# Fitting a nanobody to a RelE/ParE family toxin

How do you grip a surface that is greasy and charged at once? That is the problem posed by this site on a type II toxin-antitoxin system RelE/ParE family toxin. Its helices and strands mix hydrocarbon side chains, which favor burial, with acids and lysines, which give up their water reluctantly.

Here is our target: MVSKLIITTDAEQDLDSIYDYILNHFLSPQAAENTMSNIKLGIKRILDIPEIGINVSERVGREFPAEQKLRMLIVGSYLVFYIIDAQTAVILRVTHQKRDWISLFK

And here is our starting nanobody: QLQLVESGGGLVQAGGSMRLSCAASGSIFFKVMGWHRQAPGKQRELVAAIDAFETDYDDSVKGRFTISRDNTKNTVYLQMNSLKVEDTAVYYCARIHSTLGGESYYWGQGTQVTVSS

Folding the sequences together gives this model.
């Protein structure tokens, strides 16, 4: 059971960038808020069901030096990358699906 | 860096109410925000914290104080009711950054709250 949530500095910066991108391209604070709320709901699902996300190593057919615990949850056009460390969920990155996100992980 | 500016402090009679505000320079949606206080000669202590999912309170203020936020205004609030003389302190808004190894704090300038009997 997950009892703690950590959003890394990188993930916070990702989220701020997504918010700013939506504001600048759609000129809609409401769309930006809706996107953030949907990502929040996705993170809530991770806290409730830690294994809900797709195992990234299995999906892409390769290993990552950080253990095979790397998971991703699809939330609309975005991917929420996380690991579970003991009872802590750690949100590592949040990226658009079309980004070359594999290059963010070793 | 996220900049934090507190307002709303002042003098209030015991039993009274006061609301503090903390304006942030950027998004607080996924950040852990808190109010801390420091009475003369004492260590700074957590009063209340809020993140995207939940709130938390020091036992001494439960039922009297309410932390809340408005993400569209990047603002955190502390509603203080049934104030006591022992609530007298400088109140600081903080952004709290947790890691597996501990917590880091980024502080505002503080606002004085004085509760008179």

We number residues sequentially along each chain, without an antibody numbering scheme. Every structure and outcome here comes from computation, with nothing measured at the bench. Each mutant is built on the best design so far, which we'll call the working design.

## 1. F29I and L100F

This mutant's predicted grip on the target is looser than before. In CDR1, F29 lies against the target's E33, M36 and K40, while isoleucine keeps only M36. In CDR3, position 100 trades target I6 for V90, and elsewhere the binder's F53 picks up target L47. With two swaps together, we can't divide the blame. Neither is kept.

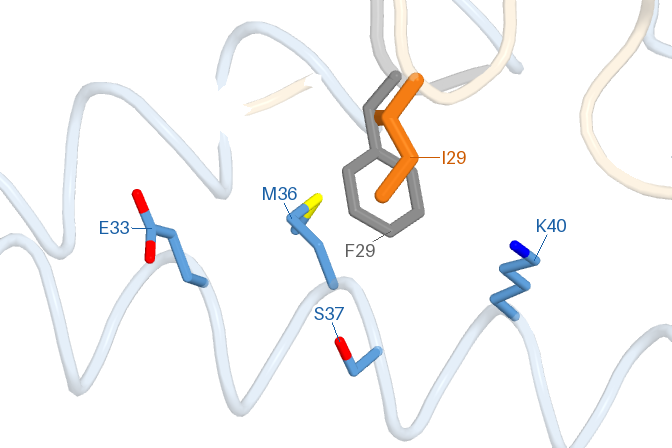
F29I, with the old side chain gray, the new one orange, and target E33, M36, S37 and K40 blue. In every panel, a dashed line is a polar contact in that particular model; the text goes by what most predictions agree on, which may be fewer bonds.

## 2. S98E

Binding-wise, S98E is predicted to be about unchanged. This CDR3 serine only grazes target I6, and glutamate grazes both I6 and K4. You might expect an acid near a lysine to help, but no salt bridge appears. We stay with serine.

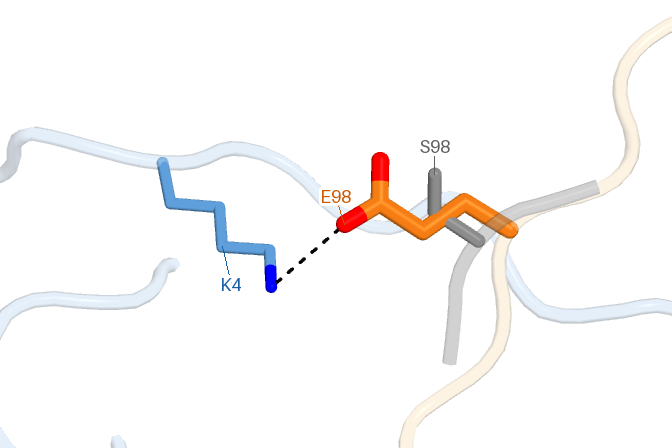
S98E beside the target's K4.

## 3. K31L

When we apply K31L, the modelled hold on the target weakens sharply. K31, in CDR1, forms a salt bridge with target D16. Leucine rests against target E12 instead, offering only hydrocarbon to an acidic stretch of helix. Losing the charge pair probably explains the drop, and lysine stays.

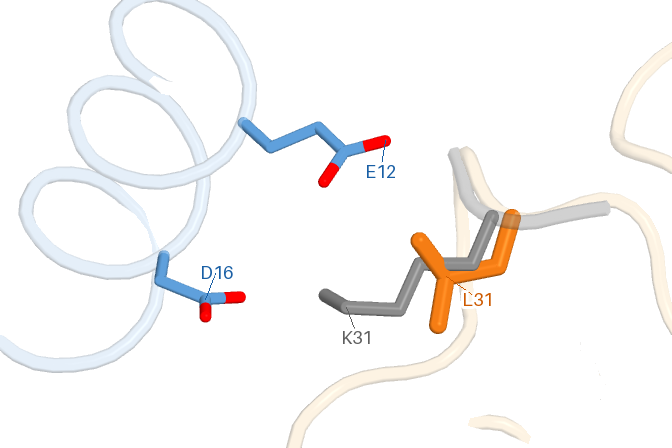
K31L with target E12 and D16.

## 4. R95E

The R95E mutant's affinity is estimated to be lower than the working design's. R95, in CDR3, makes a salt bridge to target E12. Glutamate puts a negative charge beside that same acid, presumably turning attraction into repulsion. We keep arginine.

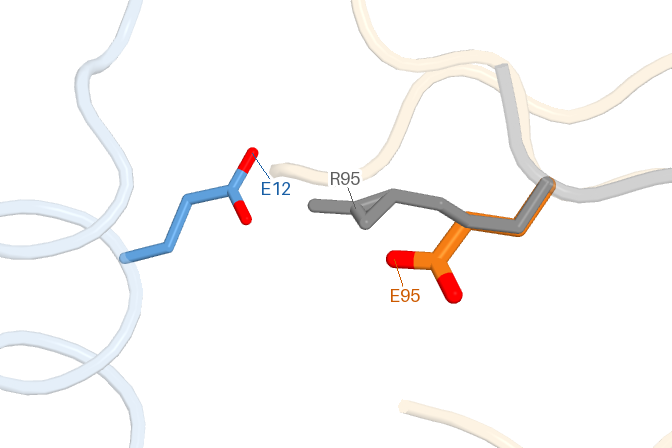
R95E near target E12.

## 5. F30Y and A52E

With F30Y and A52E, the computed grip is far looser. The binder's F30 nestles among target I7, L15, M36, I39, K40 and I43, while A52, in CDR2, has a backbone hydrogen bond to K40. The mutant can't be placed reliably, so we have no new contacts to read. Burying tyrosine's hydroxyl among greasy residues could be costly, but the glutamate may also matter. We drop both.

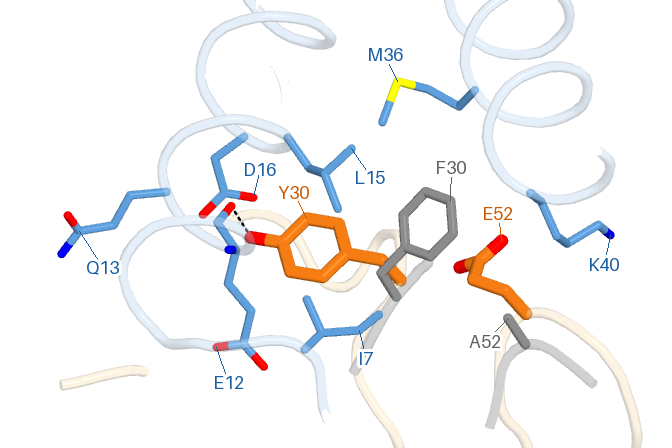
F30Y and A52E among target residues including I7, L15, M36 and K40.

## 6. H97L and E103S

In terms of predicted binding, this pair changes little. In CDR3, H97 leans on target T9, whereas leucine just brushes E12. Binder position 103 has no lasting contact before or after. The histidine's contact looks dispensable, but without a gain we leave the working design alone.

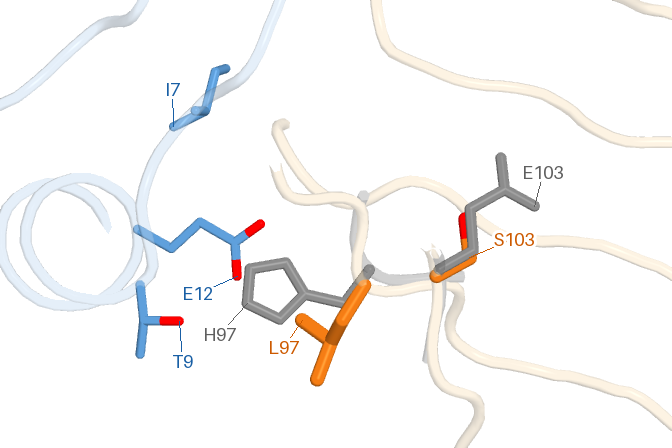
H97L and E103S, shown with target I7, T9 and E12.

## 7. F30L and K31Y

Apply F30L and K31Y, and binding is expected to weaken greatly. We remove both the ring in the target's hydrophobic patch and the charge paired with target D16. No trustworthy arrangement of the complex emerges, so either loss, or both, could be responsible. Neither swap goes forward.

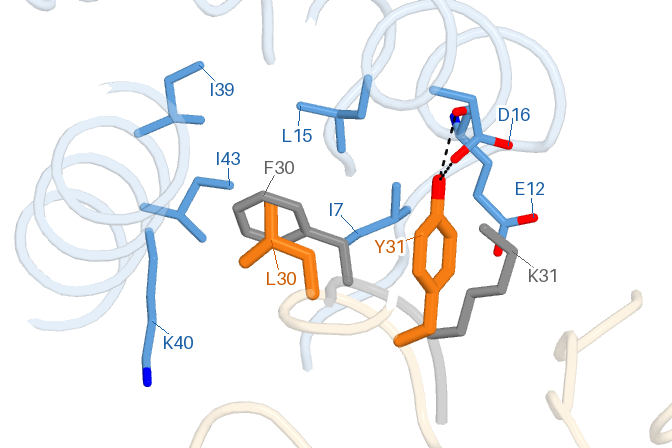
F30L and K31Y amid target residues including I7, E12, L15, D16 and I43.

## 8. F29I

For F29I alone, estimated affinity falls below the working design's. Again isoleucine holds target M36 but loses E33 and K40. This isolates one swap from our first mutant and shows that it carries a cost by itself, probably because a short, branched side chain covers less helix than a ring. F29 stays.

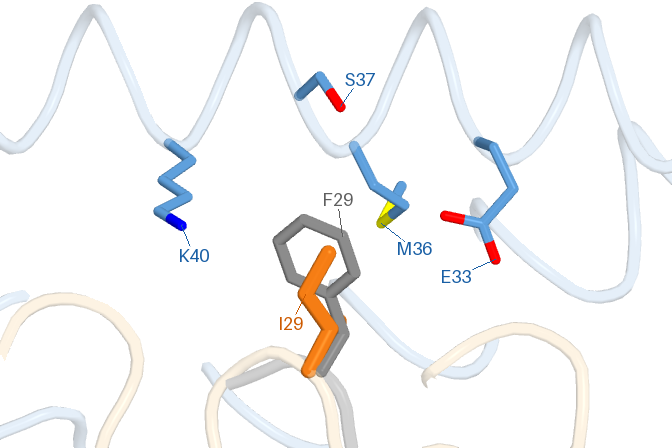
F29I alongside target E33, M36, S37 and K40.

## 9. V32R and A52I

This mutant's predicted grip is tighter than before. I52 keeps the backbone hydrogen bond to target K40 and adds hydrophobic contact with L5. The binder's F53 gains target L47, although F29 lets go of target E33. Binder position 32 makes no steady contact as either valine or arginine. Better packing around CDR2 is a plausible reason, but we can't credit either swap alone. Both enter the working design.

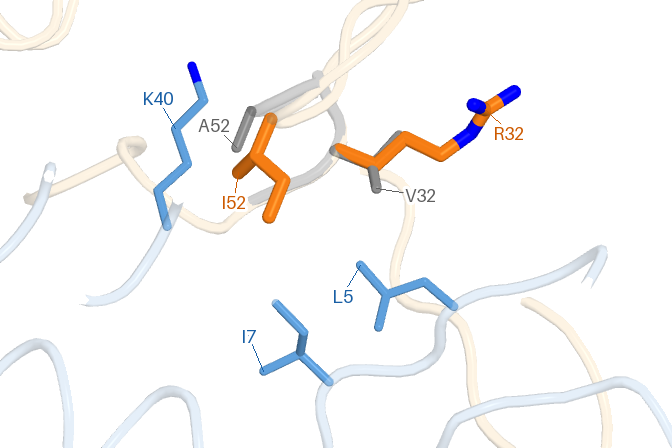
A52I and V32R, shown with target L5, I7 and K40.

## 10. S98E

On this new background, S98E leaves modelled binding much as it was. Glutamate skims target K4, L5 and I6, where serine skims only I6. Such glancing contacts apparently add little, and we again keep serine.

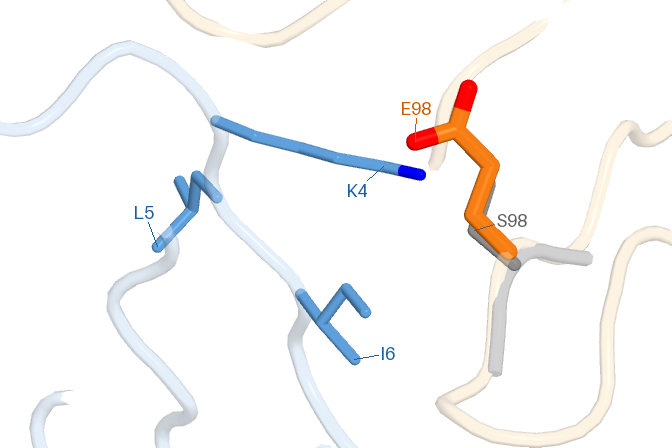
S98E near target K4, L5 and I6.

## 11. K31R

When K31R goes in, the interaction is predicted to strengthen. Lysine pairs with target D16 alone, but arginine forms salt bridges with both D16 and E12, and also lies against E12. Its longer reach and broad guanidinium group seem suited to two acids one helical turn apart. R31 joins the working design.

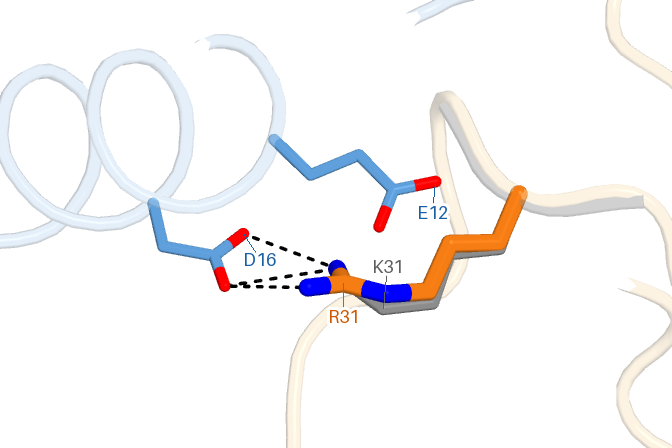
K31R with the target's E12 and D16.

## 12. H97Y

The H97Y mutant's affinity is estimated to be higher than the working design's. By now, histidine only brushes target I7, T9 and E12, and tyrosine brushes just T9. Elsewhere, the binder's L100 gains target V90, while I52 loses its backbone hydrogen bond to target K40. These contacts don't clearly explain the gain. We carry Y97 forward.

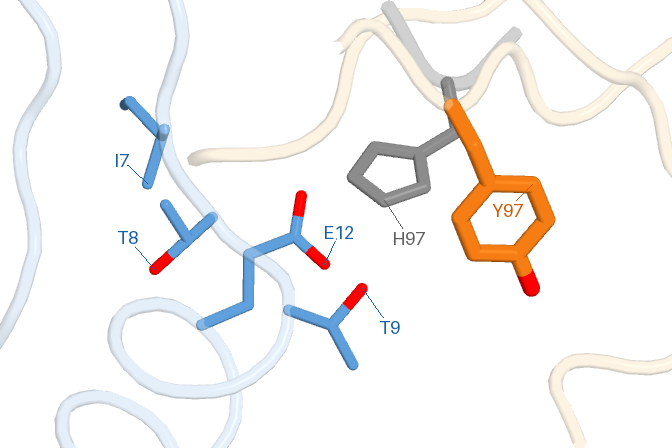
H97Y beside target I7, T8, T9 and E12.

## 13. F53I and R95Y

Here the modelled grip is much looser than before. Isoleucine at 53 retains target L5, K44 and L47 but gives up K40 and I43. Tyrosine at 95 touches and hydrogen-bonds to target E12, replacing the salt bridge. The binder's L100 also loses target I6, D85 and T88, and new packing by its I52 and Y97 apparently can't compensate. Either swap could drive the loss, and we discard both.

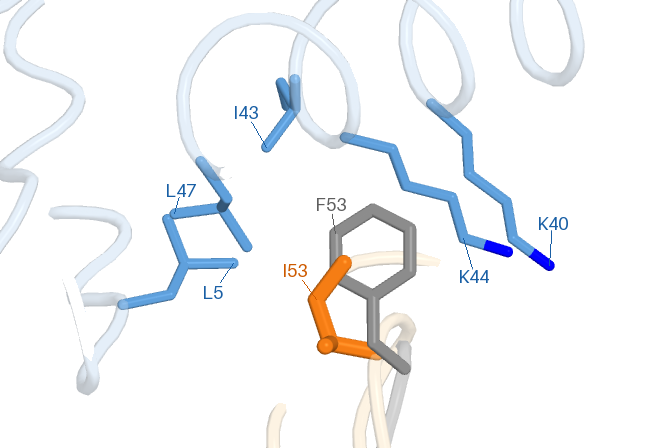
F53I among target L5, K40, I43, K44 and L47.

## 14. F29T

Binding-wise, F29T is predicted to be impaired. Phenylalanine covers target M36 and K40, while threonine finds no stable partner, though the binder's I52 regains target L5. As with isoleucine here, a smaller side chain seems unable to span the helix surface. We keep the ring.

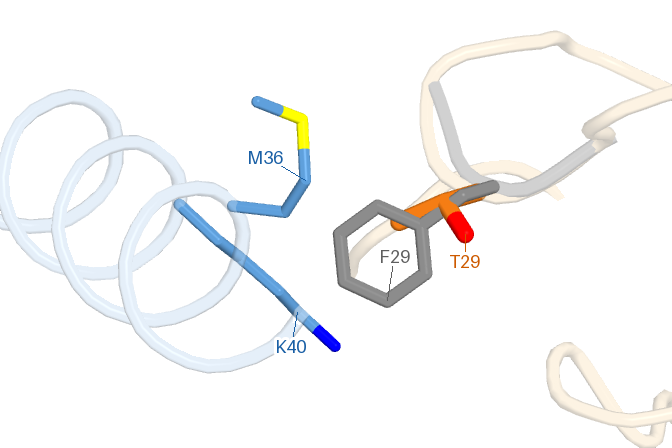
F29T with target M36 and K40.

## 15. F30W and I52Q

With F30W and I52Q applied, binding is expected to hold roughly steady. Tryptophan keeps target L15, M36, I39 and K40, but loses I7 and I43. Glutamine still rests on target K40 and adds backbone and side-chain hydrogen bonds to it. Meanwhile, the binder's F29 loses target K40, and F53 loses target L47. Polar gains may offset the lost packing, though we can't separate the swaps. The working design stands.

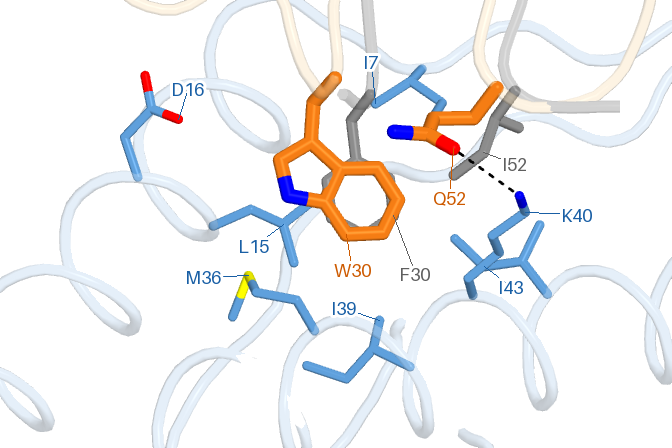
F30W and I52Q amid target residues including I7, L15, M36, K40 and I43.

## 16. R95E

Estimated affinity for R95E is again lower than the working design's. The salt bridge to target E12 gives way to two neighboring negative charges. The binder's I52 recovers its backbone hydrogen bond to target K40, but that seems too little to offset the reversal. Arginine stays.

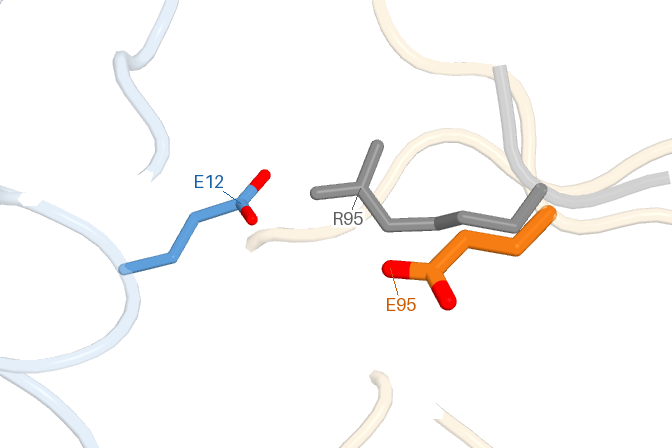
R95E beside the target's E12.

## What this target wants

Our best design carries K31R, V32R, A52I and H97Y. It is predicted to bind far better than the starting nanobody, with a confidently modelled interface.

Here is its sequence: QLQLVESGGGLVQAGGSMRLSCAASGSIFFRRMGWHRQAPGKQRELVAAIDIFETDYDDSVKGRFTISRDNTKNTVYLQMNSLKVEDTAVYYCARIYSTLGGESYYWGQGTQVTVSS

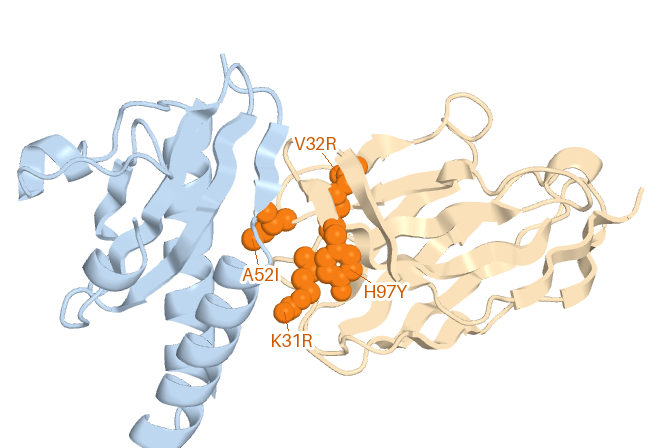
The whole final complex, with the target pale blue, the binder pale orange, and side chains that differ from the start as orange spheres.

So what do the predictions favor? First, aromatic rings on the target's hydrophobic surface. The binder's F30 sits in the patch around target I7, L15 and I39, its F29 covers target M36 and K40, and its F53 reaches from target L5 to L47. On the strands, the binder's L100 lies against target I6, D85, T88 and V90.

Second, they favor positive charge facing target E12 and D16, best supplied here by arginines at binder positions 31 and 95. They also favor tyrosine at 97, for unclear reasons, and I52 together with R32. Glutamate at 98 makes little difference.

As for what to avoid, the predictions argue against shrinking binder position 29, putting leucine at 31, or reversing the charge at 95. Treat F30Y, F30L and F53I with caution too: each belongs to a pair with a large predicted loss, although none is tested alone.